The target was the endoribonuclease YoeB from Coriobacteriia.

Target sequence: MWDIELTKQAAKDLKLIRAAGFGDKTHSLIEVLQRDPLSPIPSYEALAGNLSGCYSRRINRQHRLVYELHQDPHERKGVQYEGTARILRMWTHYEGLGRR

Starting nanobody, numbered sequentially rather than by an antibody scheme: ELQLVESGGGLVQAGGSLTVSCAASGRGFSAYTMGWSRQAPGKERELVAVIYSDGLTAYADTVKGRFTISRDNAKNTLYLQMNSLKPEDTAMYYCAAGSGSRTDFDYWGQGTQVTVSG

Co-folded model of the target and the binder:
Amino acid sequence: MWDIELTKQAAKDLKLIRAAGFGDKTHSLIEVLQRDPLSPIPSYEALAGNLSGCYSRRINRQHRLVYELHQDPHERKGVQYEGTARILRMWTHYEGLGRR
Amino acid sequence: ELQLVESGGGLVQAGGSLTVSCAASGRGFSAYTMGWSRQAPGKERELVAVIYSDGLTAYADTVKGRFTISRDNAKNTLYLQMNSLKPEDTAMYYCAAGSGSRTDFDYWGQGTQVTVSG
């Protein structure tokens, strides 16, 4: 089981995502992360470059949930965790941007 | 140890439906994460559906909305209901089980063939 942590920015992102009507989808993705943050379903992408070590899962066509993993085994309220999945952003995946 | 035996595969026309089953023998079925994987000739095996011990389900995008995974802990049986079948769904379907919440499964069945003709 994996503990879930949101950055301050991810918590702000979540409010916007819920207001846009994607709260249920986002909750479903978080439930998968709690069980297996590397589950191949739904699909994920391992990010590269300056985001190396991060992963991305699709919330909808435009928005992605970006997270990283910390292998920090711990116990909280009687629950044993293998580590922490830290959600960094839930933001617009801007794909195929024209150069402006 | 957990032993898994699939059944219910066969030939079906595109647009049709089929249910495959997996009978488990051994102790502790209700505590396993269960899944269905498939492998078409010349392709890598892919996980298409998972059901966790608490009943949470997840699906590959290629089958979401068409396939339904379910389990019956009283009968030690896993099911995959496949609707709106396509020729691309043709594969050997494997039942799998893993301890804990991980999807790197420890036990596998020998598979049941599903063939979808156009």

All structures and binding effects described here were computed, not measured.

The first mutant carried S101L in CDR3, where the binder's Ser101 rested against target Arg35 and hydrogen-bonded to its backbone. The predicted effect on binding was neutral, so the starting design remained the incumbent, the best design so far. Leu101 gave up the hydrogen bond but touched target Met1 as well as Arg35. Extra nonpolar contact may have roughly paid for the lost bond.

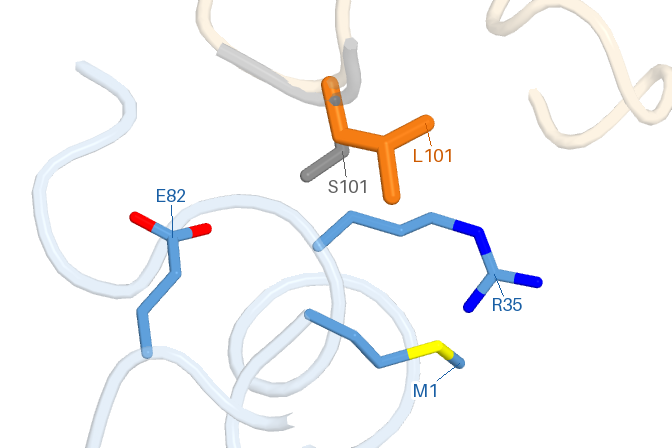
S101L beside target Met1, Arg35 and Glu82, with the old side chain in gray, the new one in orange and target residues in blue. Here and below, any dashes link polar atoms that lie close in one sampled model; the discussion ignores those that don't recur across predictions.

Next came L56E in CDR2, replacing a leucine that lay against target Glu31 and Arg35. The change sharply decreased the modelled affinity and was discarded. No reliable binding geometry emerged, so the reason had to be inferred from the old contacts. A glutamate might have paired with Arg35, but it also removed hydrophobic surface and would have brought a negative charge close to Glu31.

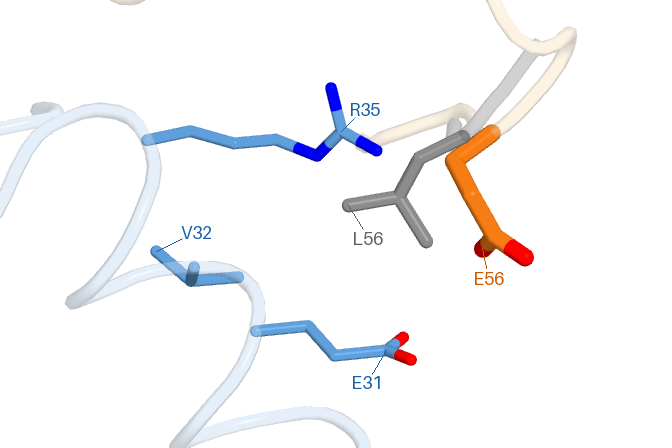
L56E with target Glu31, Val32 and Arg35.

A double mutant combined L56E with S101E, changing two binder residues that both touched target Arg35. The computed verdict was strongly detrimental, and the pair was dropped. The nanobody could not be placed on the target with any certainty. Since L56E had done comparable damage alone, this showed only that the second glutamate did not rescue it.

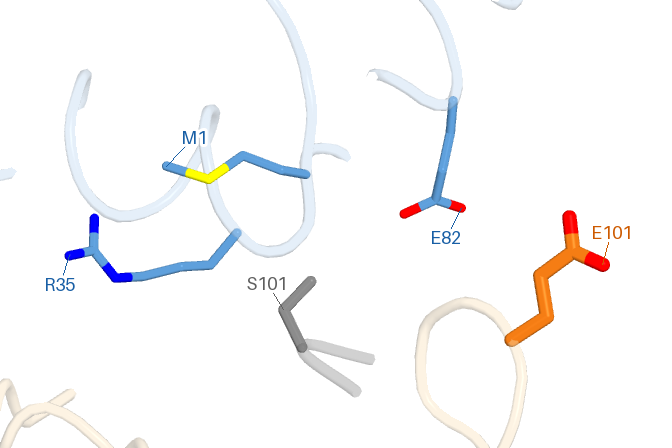
S101E laid onto the earlier pose, with target Met1, Arg35 and Glu82.

Y59T shortened a CDR2 tyrosine that only grazed target Ile41 and Pro42. Its effect on predicted binding was neutral, and the incumbent stayed. Thr59 brushed the same two residues, suggesting that the ring had contributed little. Elsewhere, the binder's Thr103 lost its backbone hydrogen bond to target Asp36, at no evident net cost.

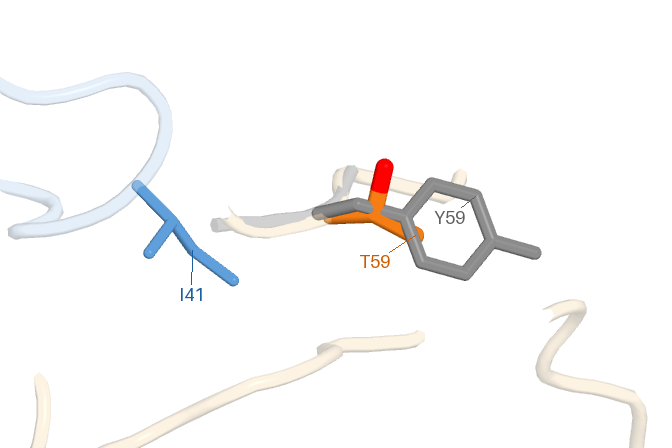
Y59T next to target Ile41.

L56V put a smaller hydrophobic residue in place of the leucine that met target Glu31 and Arg35. This greatly lowered the expected affinity, and leucine was retained. There was no trustworthy complex to inspect. Valine is one carbon shorter and branches next to the backbone, so it probably could not reach the target helix. Taken with the glutamate result, this suggested that the position needed both nonpolar character and length.

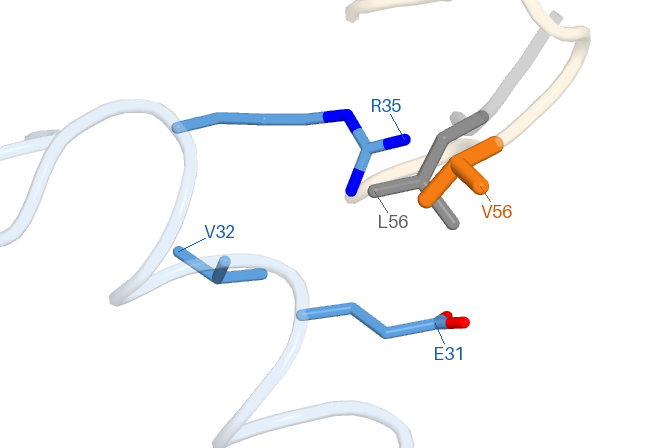
L56V with target Glu31, Val32 and Arg35.

Y52F removed the hydroxyl from a CDR2 tyrosine that leaned on target Arg35. The replacement was predicted to be beneficial, and this mutant became the incumbent. Phe52 kept the Arg35 contact, while the binder's Leu56 gained one with target Val32. The ring was apparently the useful part, and losing the hydroxyl may have let CDR2 settle more closely against the helix.

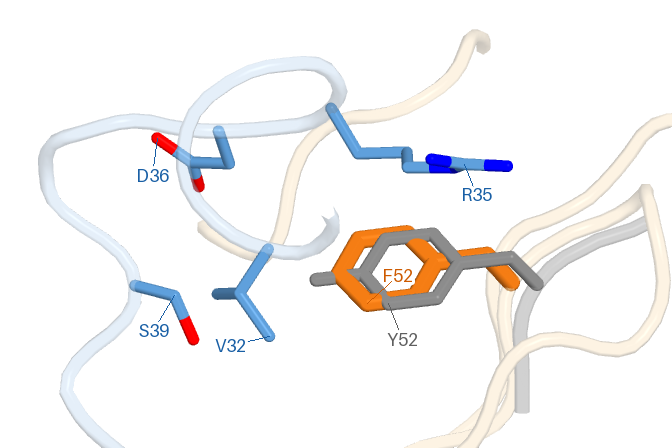
Y52F among target Val32, Arg35, Asp36 and Ser39.

With Phe52 carried forward, Y59W enlarged the tyrosine at the fringe of target Ile41 and Pro42. The modelled effect on binding was neutral, so tyrosine stayed. Even tryptophan made only glancing contact with those residues. With both a smaller and a larger side chain making little difference, position 59 looked peripheral.

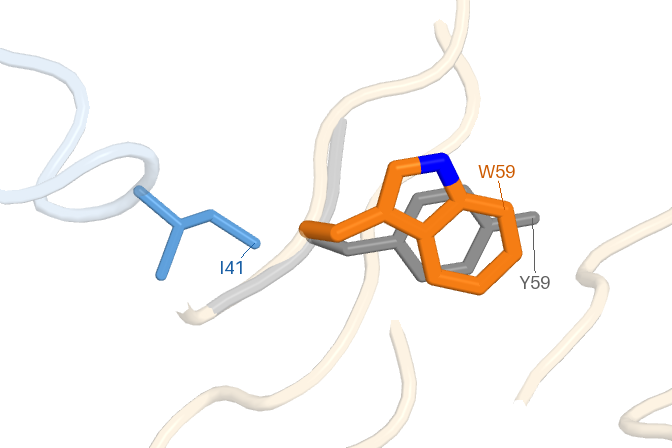
Y59W next to target Ile41.

F52K exchanged the binder's ring against target Arg35 for a flexible, positively charged chain. Predicted affinity fell steeply, and Phe52 was kept. The mutant had no well-defined binding mode. Lysine lacks the flat face that tyrosine and phenylalanine both offered the arginine, and it probably added charge repulsion as well.

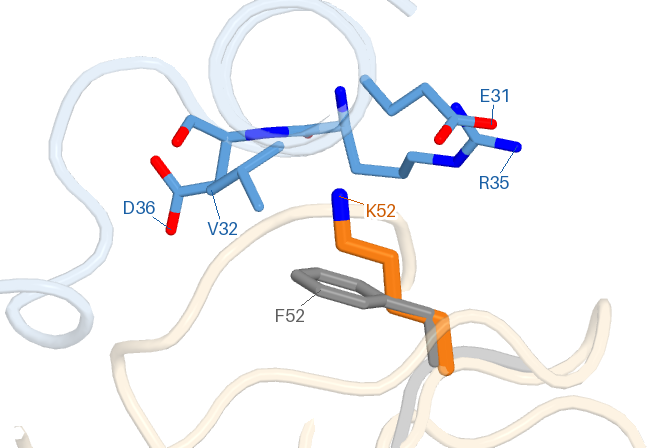
F52K overlaid on the earlier pose, with target Glu31, Val32, Arg35 and Asp36.

T103S trimmed a methyl group from the CDR3 threonine that hydrogen-bonded to target Asp36 through both backbone and side chain. The prediction was heavily detrimental, and the replacement was rejected. No dependable structure resulted, and the old hydrogen bonds did not explain the loss, since serine could in principle make them too. Perhaps threonine's branching held the hydroxyl and the loop in a useful orientation.

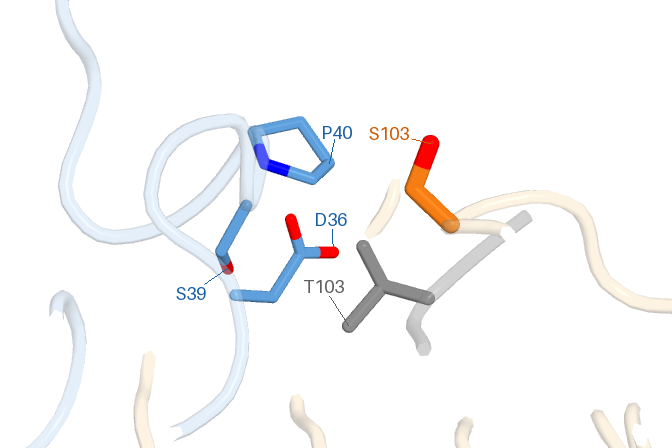
T103S on the earlier pose, with target Asp36, Ser39 and Pro40.

V50T introduced a hydroxyl at the CDR2 valine that sat against target Ile41. The computed effect on binding was strongly negative, so valine remained. The arrangement of the complex became uncertain. Threonine has nearly the same shape as valine, which pointed to polarity as the cause: burying a hydroxyl against isoleucine means shedding water with no hydrogen bond in return.

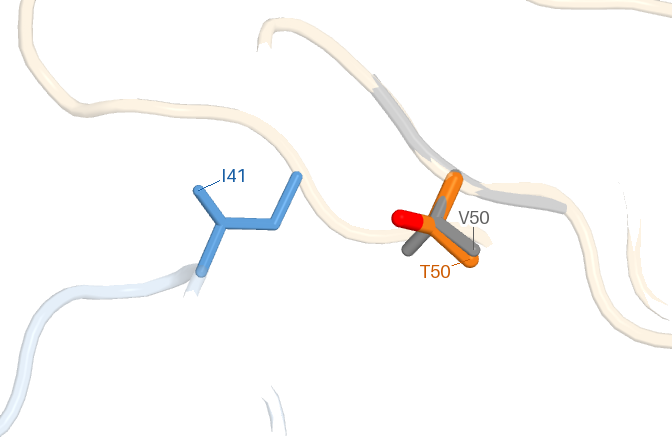
V50T superimposed on the earlier pose, beside target Ile41.

A58G removed the methyl side chain of another CDR2 residue in contact with target Ile41. The change decreased predicted affinity and was not kept. Gly58 scarcely reached the isoleucine. Losing this small hydrophobic contact was the likely cause, although glycine's greater backbone freedom may have contributed.

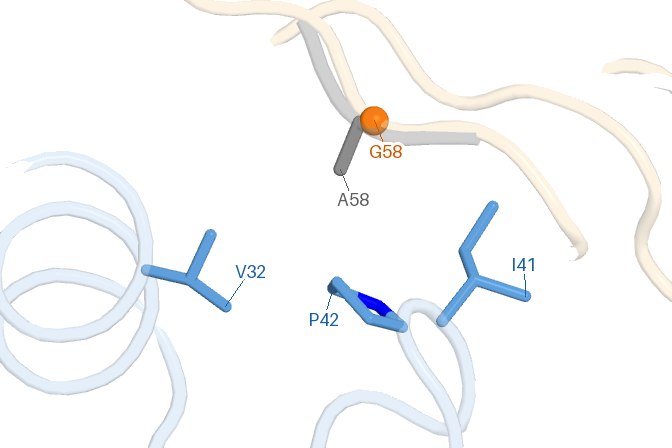
A58G with target Val32, Ile41 and Pro42.

D54N and A58K were then made together. The binder's Asp54 had formed a salt bridge with target Arg35, while its Ala58 had touched target Ile41. The modelled verdict was severely detrimental, leaving the incumbent in place. No convincing complex was obtained. Asparagine removed the charge needed for the salt bridge, and lysine may have crowded a small nonpolar site, but neither was tried alone and the blame could not be divided.

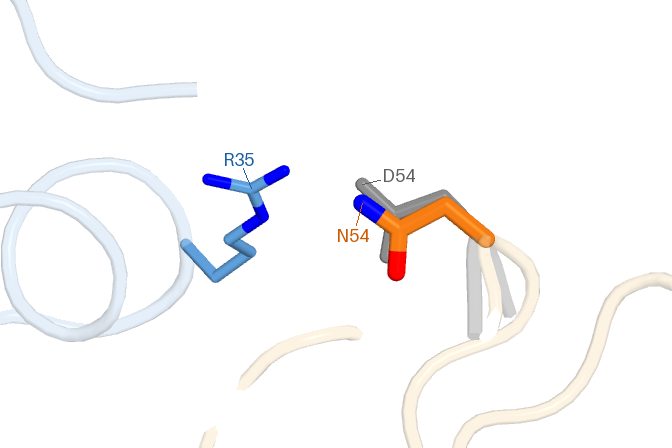
D54N laid onto the earlier pose, beside target Arg35.

L56F placed an aromatic ring where the binder's leucine contacted target Glu31, Val32 and Arg35. The predicted effect on binding was positive, and the new incumbent carried both Y52F and L56F. Phe56 kept those contacts and extended to target Ser28, about a turn away along the helix. A larger nonpolar side chain probably covered more of the helix face, consistent with the poor showing of short valine and charged glutamate.

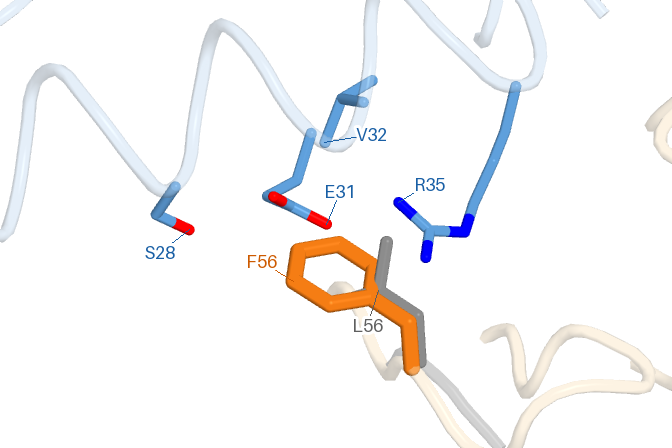
L56F with target Ser28, Glu31, Val32 and Arg35.

T103R put a long, positive side chain in place of the threonine hydrogen-bonded to target Asp36. This reduced the computed affinity, so threonine stayed. Rather than pairing with Asp36, Arg103 lay against target Leu38 and hydrogen-bonded to target Tyr44. The binder's Ser101 let go of Arg35 and bonded to target Glu82, while its Phe52 picked up contact with Asp36. The new interactions apparently did not make up for CDR3's original hold on Arg35 and Asp36.

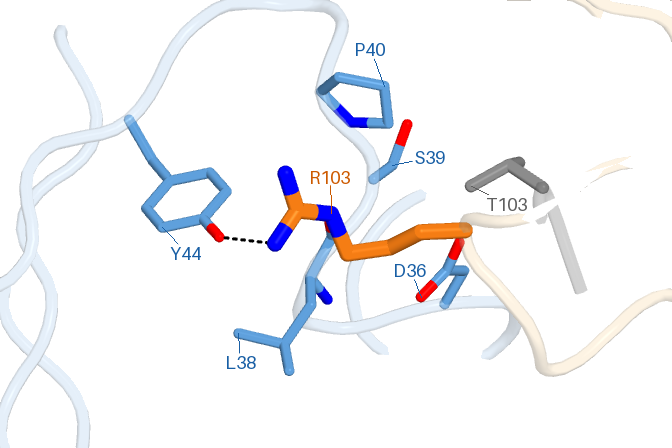
T103R among target Asp36, Leu38, Ser39, Pro40 and Tyr44.

T103D gave the same binder residue, the partner of target Asp36, a negative charge. It was predicted to be highly detrimental and was set aside. Its contacts could not be assigned reliably, but repulsion between neighbouring carboxylates was a plausible cause. Since serine and arginine had also lost ground, the site seemed to suit threonine's particular combination of a hydroxyl and a compact, branched shape.

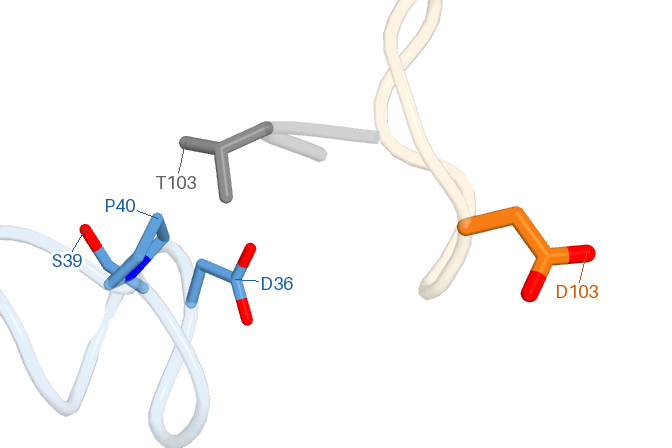
T103D on the earlier pose, with target Asp36, Ser39 and Pro40.

R102N replaced a CDR3 arginine that had only marginal contact with target Asp36. The expected effect on binding was strongly negative, and arginine was retained. The mutant's position on the target was left unresolved, and such a slight original contact did not explain so large a loss. Arg102 may have supplied longer-range attraction to Asp36 or helped shape the loop.

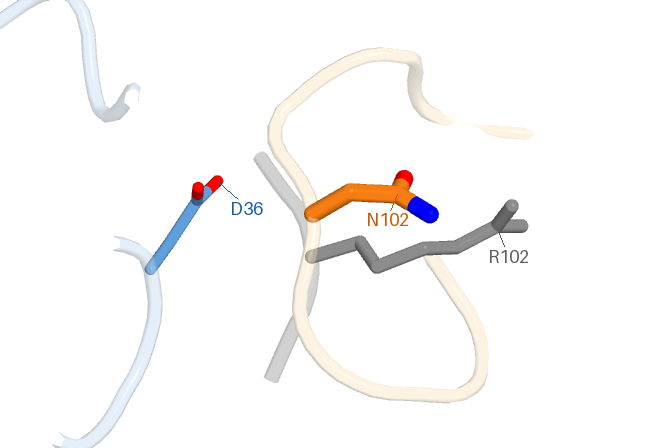
R102N overlaid on the earlier pose, near target Asp36.

G98S and S101L were combined in CDR3. Gly98 had no consistent contact with the target, whereas Ser101 touched target Arg35 and hydrogen-bonded to its backbone. Together the replacements increased predicted affinity, and both were adopted. Ser98 likewise made no lasting target contact, and Leu101 lay against Arg35 without the hydrogen bond. The binder's Asp54 gained close contact with Arg35, as did its Thr103 with target Asp36 and Ser39, suggesting a snugger fit. S101L had been neutral in the starting design and G98S was never tried alone, so the credit belonged to the pair.

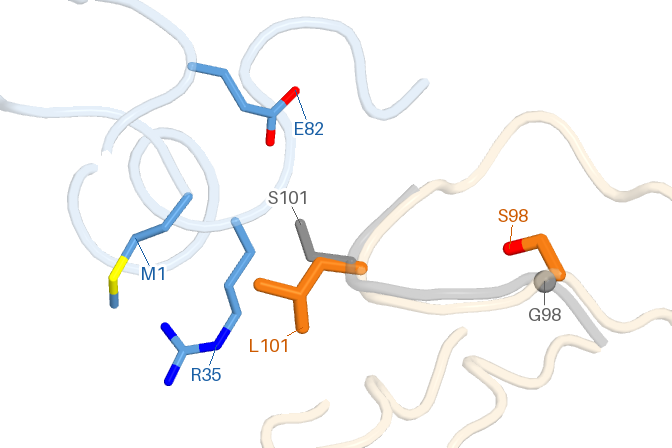
G98S and S101L with target Met1, Arg35 and Glu82.

That mutant was the best design overall, carrying Y52F, L56F, G98S and S101L. It was predicted to bind far better than the starting nanobody, and its interface was modelled with confidence.

Final sequence: ELQLVESGGGLVQAGGSLTVSCAASGRGFSAYTMGWSRQAPGKERELVAVIFSDGFTAYADTVKGRFTISRDNAKNTLYLQMNSLKPEDTAMYYCAASSGLRTDFDYWGQGTQVTVSG

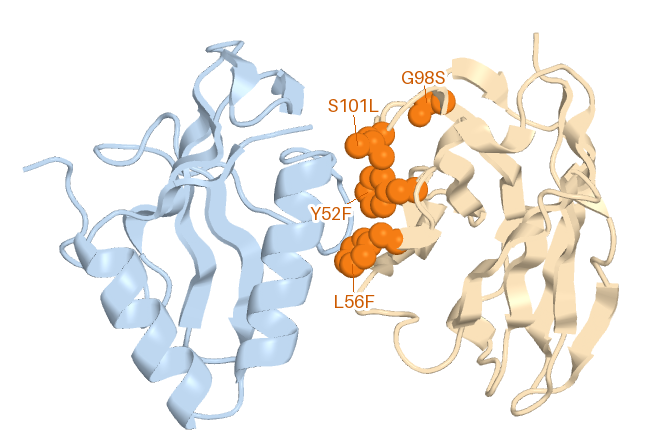
The final complex, with the target in pale blue, the binder in pale orange and side chains that differ from the start as orange spheres.

Overall, the predictions favored a binder that surrounded target Arg35 and covered the helix leading up to it. That meant phenylalanine at binder position 52, a large hydrophobic residue at 56 over target Glu31, Val32 and Arg35, and Asp54 retained as the salt-bridge partner. In CDR3 they favored Thr103 for hydrogen bonding to target Asp36, Arg102 beside it, and Leu101 together with Ser98. A second patch, at target Pro40 and Ile41, suited the binder's nonpolar Leu47, Val50 and Ala58, although Leu47 was never varied. Binder position 59 tolerated both replacements tried, and the like-charge pairing of binder Lys64 with target Lys25 went untested.

The predictions argued against lysine at binder position 52, a short or acidic residue at 56, a hydroxyl at 50, glycine at 58, the D54N and A58K pair, and every replacement tried at 102 or 103. No mutant that added a charge opposite to a nearby target residue improved modelled binding, and even conservative replacements such as V50T and T103S were costly.